Target: a bacterial mobilisation domain-containing protein from Algoriphagus (the sequence may be one domain of it).

Target sequence: MKEKRENLSWVSVRLKPDIFARLKEESRSLGVSLSHLIRMKLSSETVKIIDTKGILNAIDKVVAEQARVNNNINQLAKHANTYRDKISPEIFLNHTIQMAKHLEHRDFMNKFLKQIYQAIK

Starting binder, the first parent sequence: MLERFRRASARFRAAMPRYWKLLKDGSEEEAKEAFKEVQKAQEEWIEAATALAGYLYDVAVNGKGGLKDLN

The predicted pose of the binder on its target:
Amino acid sequence: MKEKRENLSWVSVRLKPDIFARLKEESRSLGVSLSHLIRMKLSSETVKIIDTKGILNAIDKVVAEQARVNNNINQLAKHANTYRDKISPEIFLNHTIQMAKHLEHRDFMNKFLKQIYQAIK
Amino acid sequence: MLERFRRASARFRAAMPRYWKLLKDGSEEEAKEAFKEVQKAQEEWIEAATALAGYLYDVAVNGKGGLKDLN
Repeated sequence: MKEKRENLSWVSVRLKPDIFARLKEESRSLGVSLSHLIRMKLSSETVKIIDTKGILNAIDKVVAEQARVNNNINQLAKHANTYRDKISPEIFLNHTIQMAKHLEHRDFMNKFLKQIYQAIK
Repeated sequence: MLERFRRASARFRAAMPRYWKLLKDGSEEEAKEAFKEVQKAQEEWIEAATALAGYLYDVAVNGKGGLKDLN
């Protein structure tokens, strides 16, 4: 190309063979250079890059804490059942309410986190 | 939002052993009072976890914002 490079920056990227072949055939079909085609596609599209690694890291922290909470609540439930005849009905009710809230929220969260996983696939 | 979740998690993790100790070694009134804190901590943890998951969903599905608000 004889024309002066006007305010262009250089970047080098490796492409998967199927992507490279598709772009090369499209550029040939349209009668433009591969570089021209790439610039056209990047200029004409809004690209939203989702931080998938960041989302997965955050999900991992939620899952880890959920597991710790689940273990603690399970230990409390086992103890309440063992000492059932020695604790007041009100205190025993506290454990059942806590467990019910935990299980309901756990089921909700598991479904919600699955939806997030599907969205970032 | 991640900071809210971390604070809620720490609060809940602290409240449960305190309730357990008082259930074993304290009066019934002390145990009931400690459970009020467990209940409040559990509710805040539920809200913080749900809000964080909702935020992550919005980022993943709608591309709204980055993950900078996680700190």

The structures and binding effects described here, however plausible, are all computed and none is measured.

## Mutant 1

Binder helix 1 takes two replacements, S9→M + Y19→F. Does this mutant outrank the parent sequence?

Prediction: No, it is a far poorer predicted binder, and the parent sequence stays. In the parent, S9 lies against target E65, and Y19 both stacks on target H95 and hydrogen-bonds to it. The model finds no reliable placement for the mutant, so its new contacts cannot be read. Phenylalanine has no hydroxyl, so the loss of that hydrogen bond may contribute, but the two replacements are not separated.

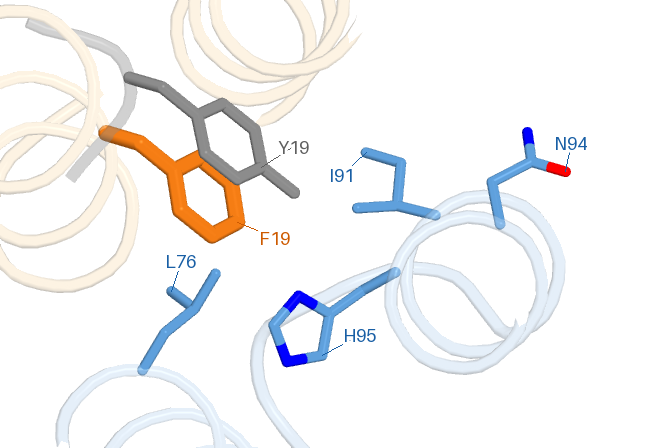
Close-up of Y19→F, old side chain gray and new one orange, with target residues L76, I91, N94 and H95 in blue. Each close-up shows one of several predicted models, with close polar atoms joined by dashes; some don't hold up in repeat predictions, and the text doesn't count them.

## Mutant 2

R6→W in helix 1 joins Y57→E + N62→T in helix 2. Better or worse than the parent sequence?

Prediction: Worse; the mutant ranks lower and is dropped. R6 sits near target K61, a like charge, while W6 lies against K61 and E65. E57 still touches target F112 and I116, as Y57 does, and position 62 stays at the margin near K48. One inference is that a charged glutamate suits greasy F112 and I116 less well than tyrosine, though the trial cannot single it out.

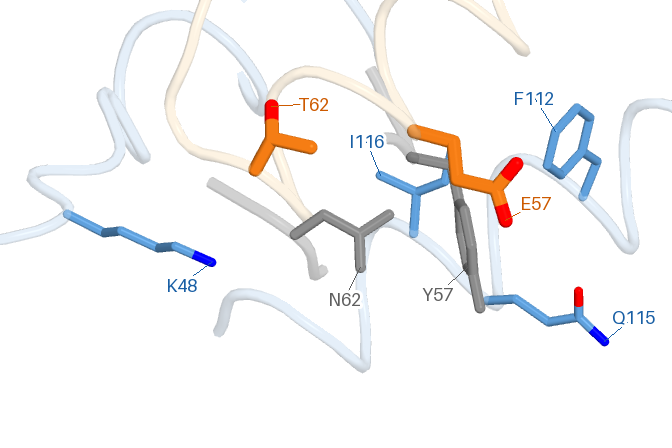
Close-up of Y57→E and N62→T beside target residues K48, F112, Q115 and I116.

## Mutant 3

Now R13→H in helix 1 is paired with V61→W near the end of helix 2. How does the pair rank?

Prediction: It is inferior by the score, so the parent sequence stays. R13 forms a salt bridge with target E65, despite having the like charge of R68 nearby. H13 hydrogen-bonds to E65 and N72 and rests on R68. W61 gains packing on A119, which V61 only grazes. Histidine usually carries less positive charge than arginine, so a weaker pull on E65 is a possible reason, but W61 may matter too.

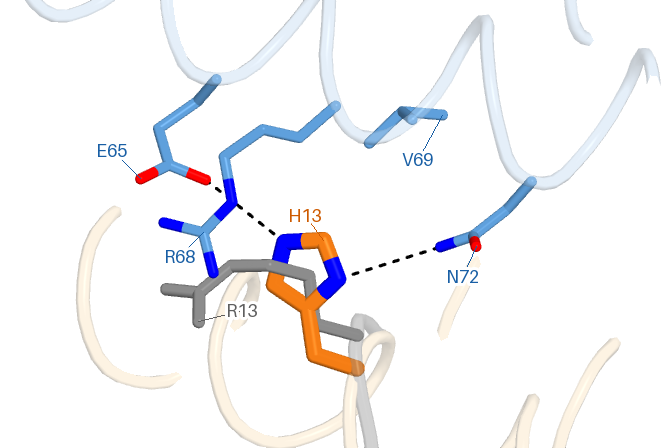
Close-up of R13→H with target residues E65, R68, V69 and N72.

## Mutant 4

A single replacement, F12→T, falls in the middle of helix 1. What does it do to the ranking?

Prediction: The mutant ranks far lower, and F12 is kept. F12 packs against target V69; T12 loses that contact and only grazes N72. Because this replacement is alone, the drop belongs to it. The likely reason is size and greasiness: threonine is smaller and more polar than phenylalanine, and leaves V69 less well covered.

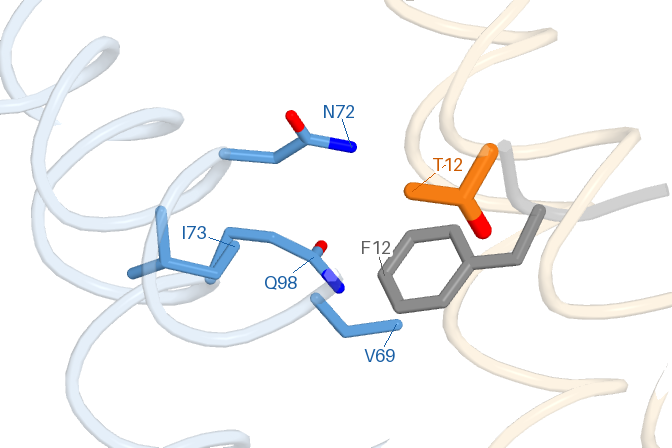
Close-up of F12→T with target residues V69, N72, I73 and Q98.

## Mutant 5

Helix 2 receives L52→I + A60→L. Does more bulk at position 60 go with a better rank?

Prediction: It does not; this is a poorer predicted binder than the parent sequence, which is retained. I52 keeps the packing of L52 on target V62. A60 makes only marginal contact, whereas L60 packs on I55, I116 and I120. The listed contacts grow, so they don't explain the result, and the two replacements cannot be told apart.

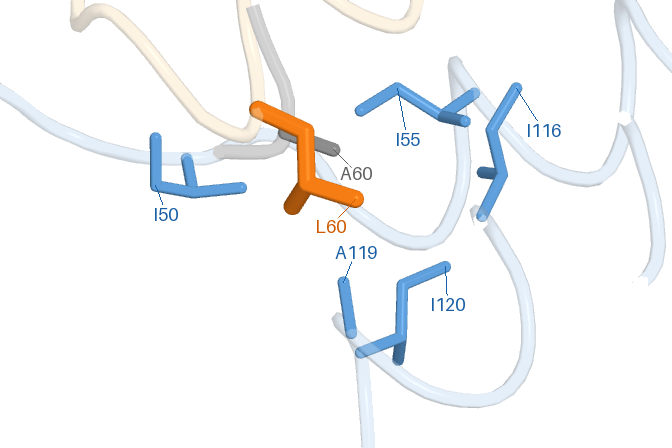
Close-up of A60→L with target residues I50, I55, I116, A119 and I120.

## Mutant 6

R6→Q in helix 1 is combined with I46→M in helix 2. Where does this mutant land?

Prediction: Above the parent sequence: it is a better predicted binder, and both replacements carry forward in the new parent. Q6 stays near target K61 without arginine's positive charge. M46 still packs on H105, and its backbone now hydrogen-bonds there. Removing a like charge beside K61 is a plausible help, but the gain belongs to the pair.

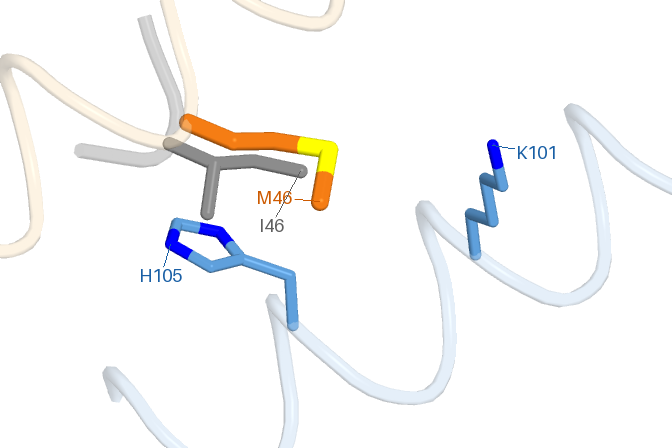
Close-up of I46→M with target residues K101 and H105.

## Mutant 7

Three replacements spread along helix 2: F35→L + V38→P + A60→V. Does the mutant hold its rank?

Prediction: It falls far below the parent sequence and is rejected. F35 packs on target N94, H95 and Q98, but L35 keeps only N94. P38 remains at the edge of Q98, as V38 is. V60 gains packing on I55, I116, A119 and I120. Proline tends to disturb a helix, which may outweigh the contacts gained at position 60, but the three effects are not isolated.

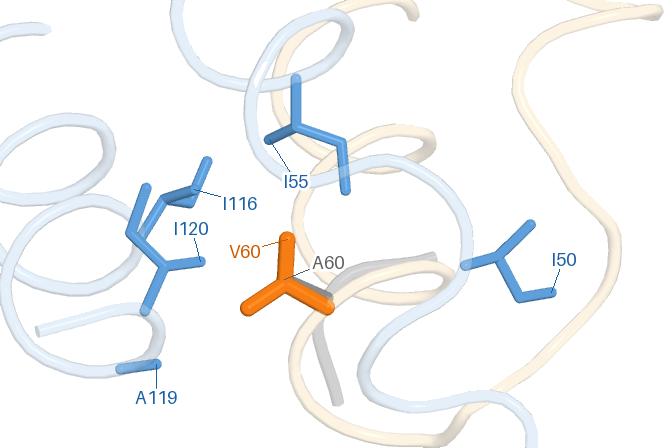
Close-up of A60→V with target residues I50, I55, I116, A119 and I120.

## Mutant 8

L56→A trims one side chain in helix 2. How much does it matter?

Prediction: A great deal, as the mutant is far inferior by the score and L56 stays. L56 packs on target A58 and I116; A56 only brushes I55 and I116. This replacement is made alone, so the loss is its own. Alanine probably is too small to fill the greasy space that leucine occupies.

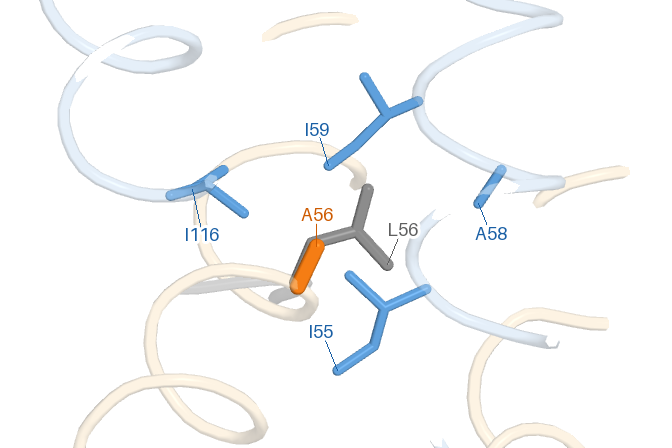
Close-up of L56→A with target residues I55, A58, I59 and I116.

## Mutant 9

This mutant spans helix 1, helix 2 and the closing loop with L2→F + F35→K + L67→V. Does it rank higher or lower?

Prediction: Far lower, and the parent sequence is unchanged. F2 keeps the contact of L2 with target K61. K35 retains N94 but loses the packing on H95 and Q98, while V67 keeps G54 and I55 but loses D51. Swapping an aromatic ring for a charged chain at position 35 is one plausible cause, though the set is tested only together.

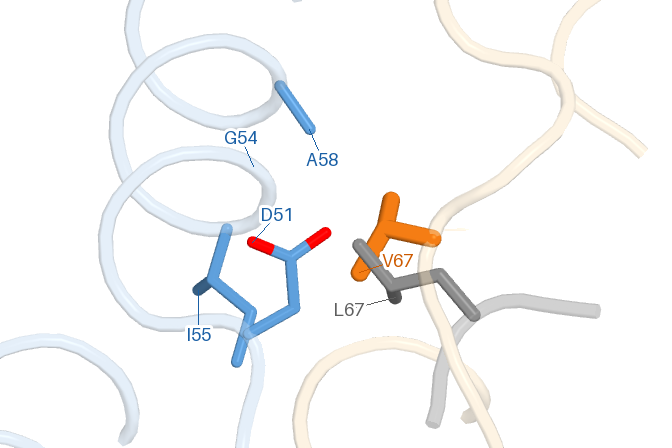
Close-up of L67→V with target residues D51, G54, I55 and A58.

## Mutant 10

V38→T puts a polar side chain in helix 2. Does it pay?

Prediction: The mutant is level with the parent sequence, which remains in place. V38 only skirts target Q98, whereas T38 hydrogen-bonds to it. Meanwhile, binder Q42 loses its own hydrogen bond to Q98. The two changes may offset each other, which would fit a flat result.

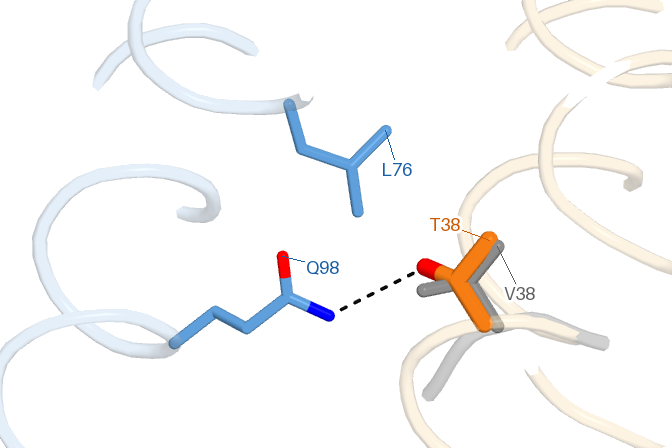
Close-up of V38→T with target residues L76 and Q98.

## Mutant 11

At position 57 in helix 2, Y57→H exchanges one ring for another. What follows?

Prediction: Hardly any change; the two rank about equal, and Y57 stays in the parent sequence. Both Y57 and H57 pack on target F112 and I116. Each is aromatic, and that shared flat shape may be enough to keep this contact.

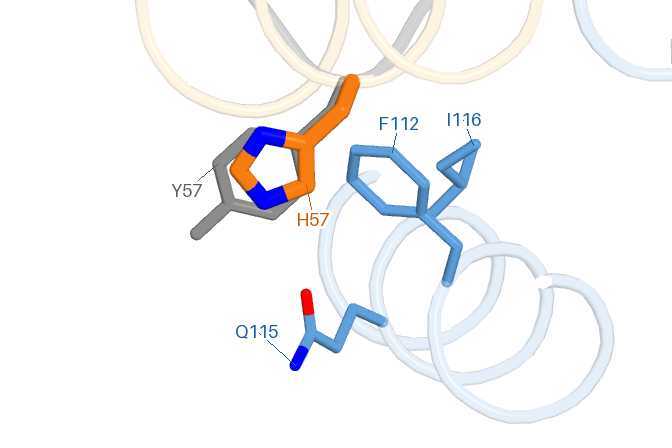
Close-up of Y57→H with target residues F112, Q115 and I116.

## Mutant 12

A53→I enlarges a small side chain in helix 2. Is there room for it?

Prediction: There seems to be: the mutant ranks higher and becomes the parent sequence, now carrying I53. A53 packs on target M109 and F112, while I53 holds both and adds L113 and I116. With only one replacement made, the gain can be assigned to it. The larger greasy chain probably covers more of this hydrophobic patch.

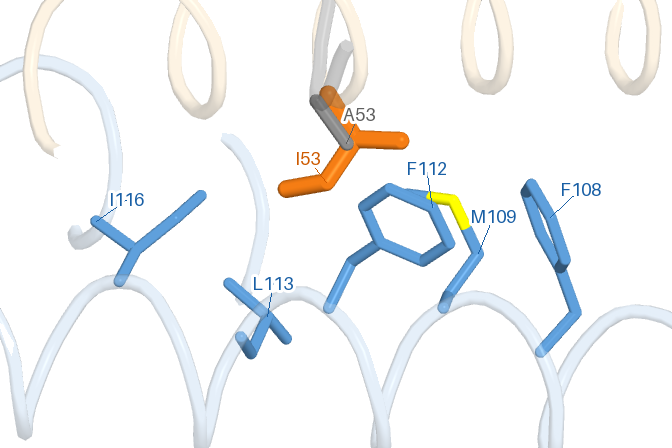
Close-up of A53→I with target residues F108, M109, F112, L113 and I116.

## Mutant 13

F5→H in helix 1 comes with E43→I + T50→R in helix 2. Can the parent sequence be beaten this way?

Prediction: Not clearly; the score puts them about even, so the parent sequence stays. H5 still packs on target V62 and E65, as F5 does. Position 43 has no steady target contact before or after. R50 keeps packing on F108 but loses T50's hydrogen bond to H105. New hydrogen bonds from binder S9 to E65 and E28 to S88 may compensate.

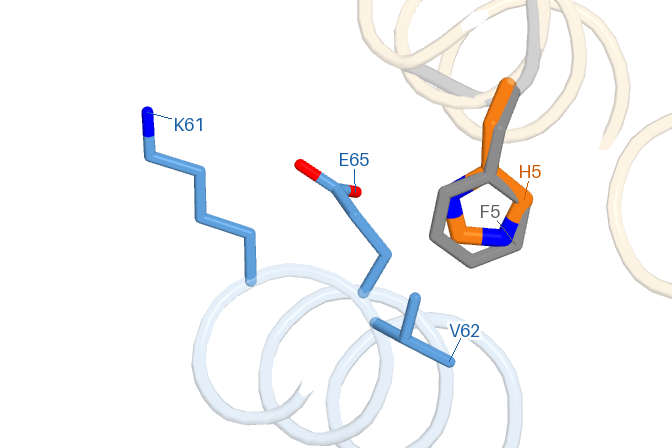
Close-up of F5→H with target residues K61, V62 and E65.

## Mutant 14

Three helix 2 replacements arrive together: Q42→K + W45→Y + T50→N. Up or down?

Prediction: Up; this is a better predicted binder, and all three carry forward in the new parent sequence. K42 keeps the hydrogen bond to the backbone of target Q98, adds one to its side chain and packs on H102. Y45 keeps V69 but gives up Q66 and H105. N50 keeps the hydrogen bond to H105 without T50's packing on F108. The polar contacts around Q98 may help, but no single replacement earns the credit.

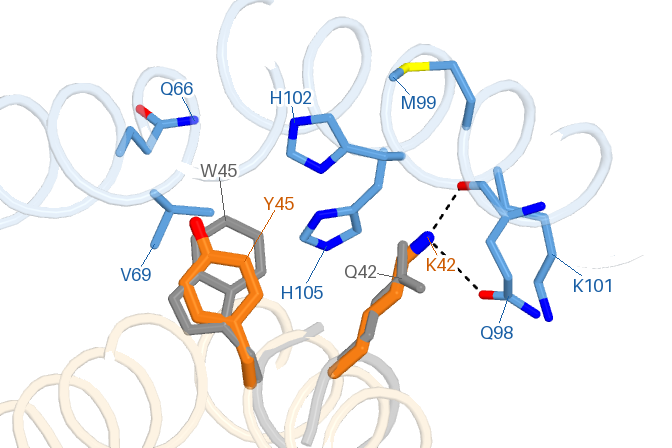
Close-up of Q42→K and W45→Y with target residues Q66, V69, Q98, M99, K101, H102 and H105.

## Mutant 15

F35→L + L56→I keeps both helix 2 positions greasy while changing their shapes. Does the ranking move?

Prediction: It barely moves, and the parent sequence is retained. L35 loses target I91 but keeps N94 and H95. I56 keeps A58 and adds I116. Since both new side chains remain hydrophobic and fairly large, their contacts may be similar enough to balance.

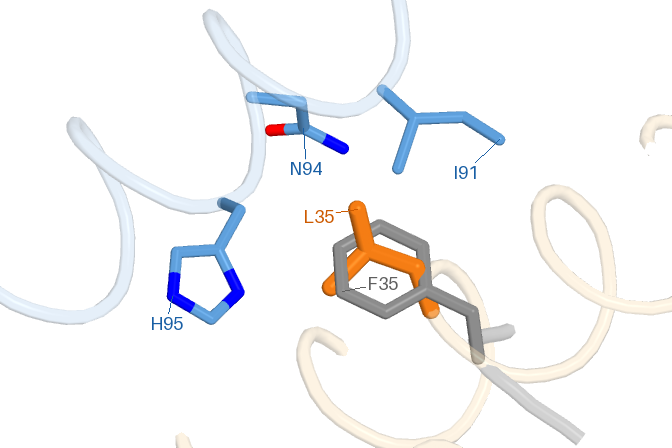
Close-up of F35→L with target residues I91, N94 and H95.

## Mutant 16

Helix 2 now takes Q39→M + L56→A + A60→P. How does this mutant compare?

Prediction: It is a far poorer predicted binder, and the parent sequence stands. M39 packs on target Q98 in place of Q39's hydrogen bond to N94. A56 swaps A58 for F112, and P60 only skims I50. Binder I53 also loses L113 and I116. The small alanine and helix-disturbing proline are both plausible causes; the mixture cannot divide the blame.

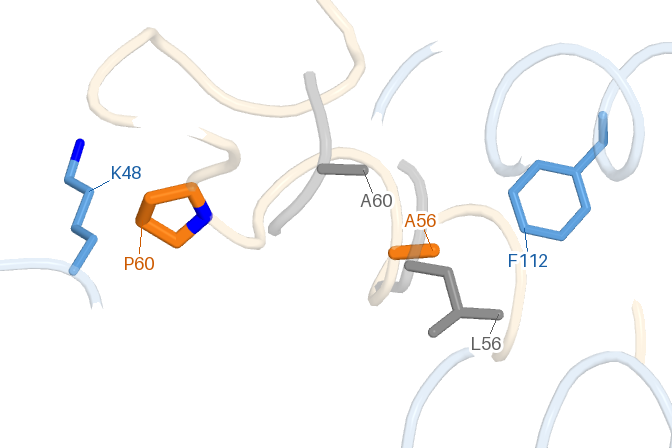
Close-up of A60→P and L56→A, the old binder laid onto the new pose, with target residues K48 and F112.

## Mutant 17

L56→Y tests a large aromatic side chain in helix 2. Does size alone satisfy this position?

Prediction: Apparently not, since the mutant ranks lower and L56 stays. Y56 keeps target A58 and adds I55, yet binder L67 loses G54 and I55, and Q39 loses its hydrogen bond to N94. The bulkier, more polar tyrosine may displace neighbouring contacts.

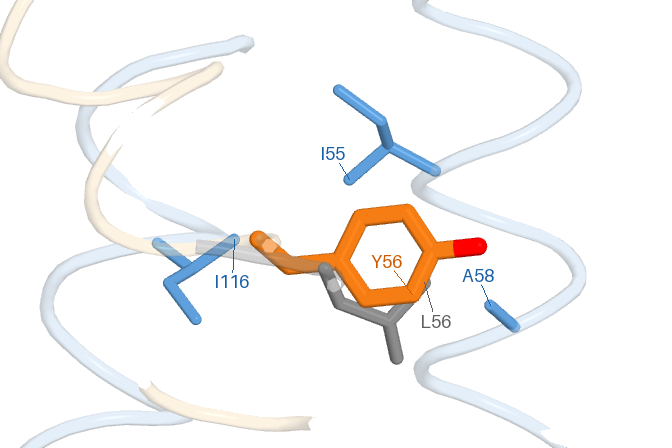
Close-up of L56→Y with target residues I55, A58 and I116.

## Mutant 18

K42→Q + N50→T restores two earlier side chains, and V59→A trims a third, all in helix 2. Is anything lost?

Prediction: Little by the score: the mutant is about equal to the parent sequence, which remains. Q42 keeps the hydrogen bond to the backbone of target Q98 but loses the one to its side chain, along with H102. T50 keeps its hydrogen bond to H105 and regains F108. A59 packs on I55, which V59 only grazes. These losses and gains may cancel.

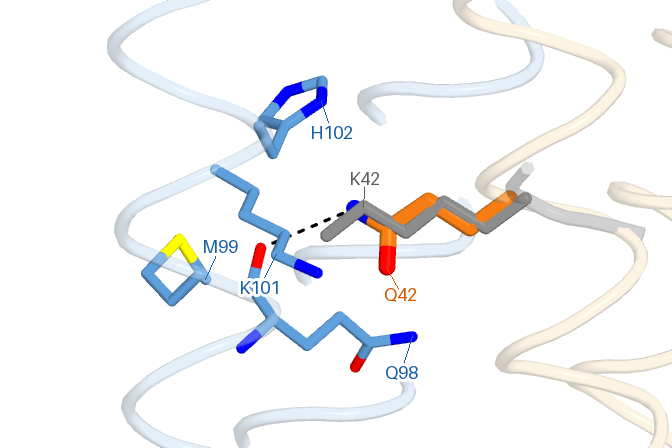
Close-up of K42→Q with target residues Q98, M99, K101 and H102.

## Mutant 19

Near the start of helix 1, L2→I changes the shape of a greasy side chain. Does the target notice?

Prediction: Scarcely; the two rank about the same, and L2 is kept. Both side chains pack on target K61. Leucine and isoleucine are alike in size and polarity, which probably explains the match.

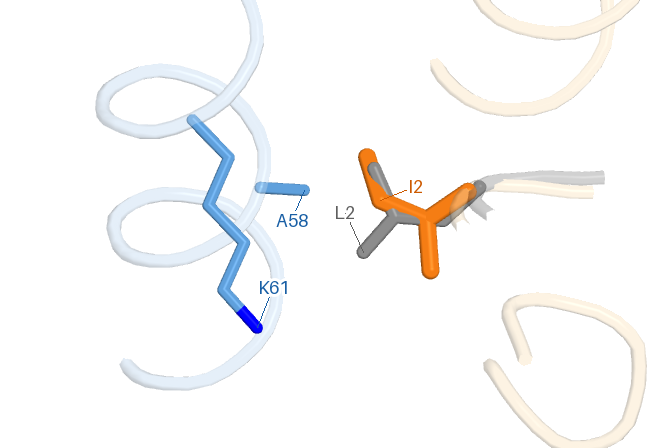
Close-up of L2→I with target residues A58 and K61.

## The final design

The best design overall is the parent sequence set by mutant 14, with R6→Q, Q42→K, W45→Y, I46→M, T50→N and A53→I. It is superior to the starting binder by a wide margin in the predictions.

Final binder sequence: MLERFQRASARFRAAMPRYWKLLKDGSEEEAKEAFKEVQKAKEEYMEAANALIGYLYDVAVNGKGGLKDLN

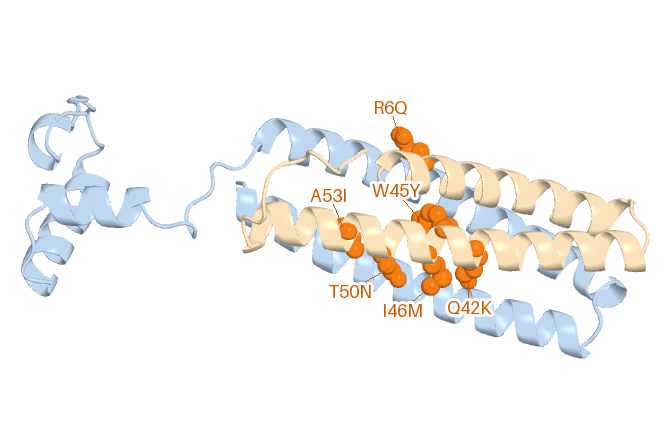
The whole final complex, target pale blue and binder pale orange, with the side chains that differ from the start as orange spheres.

## What this target wants

The predictions favor a greasy core on both binder helices. Position 12 wants a large hydrophobic side chain against target V69 and I73; threonine there is costly. Position 53 gains from isoleucine, which reaches F108, M109, F112, L113 and I116. Position 56 favors leucine: alanine is too small and tyrosine ranks lower, while isoleucine is tolerated alongside F35→L. At position 57 an aromatic ring suits F112 and I116, with tyrosine and histidine about equal.

Polar partners frame this core. Y19 meets H95, R13 pairs with E65, and position 50 can hydrogen-bond to H105 as threonine or asparagine. Position 42 reaches Q98 as lysine or glutamine, with no clear preference shown. Near K61, avoiding a positive charge at position 6 is reasonable, but that benefit is seen only together with I46→M.

Other warnings are less certain because the edits came in groups: proline at positions 38 or 60, lysine at 35 and glutamate at 57 all appear in mutants that rank lower. Extra contact is no guarantee either, as the bulkier side chains tried at position 60 show. The predictions favor filling the greasy patch with side chains that fit, and keeping the polar partners around it.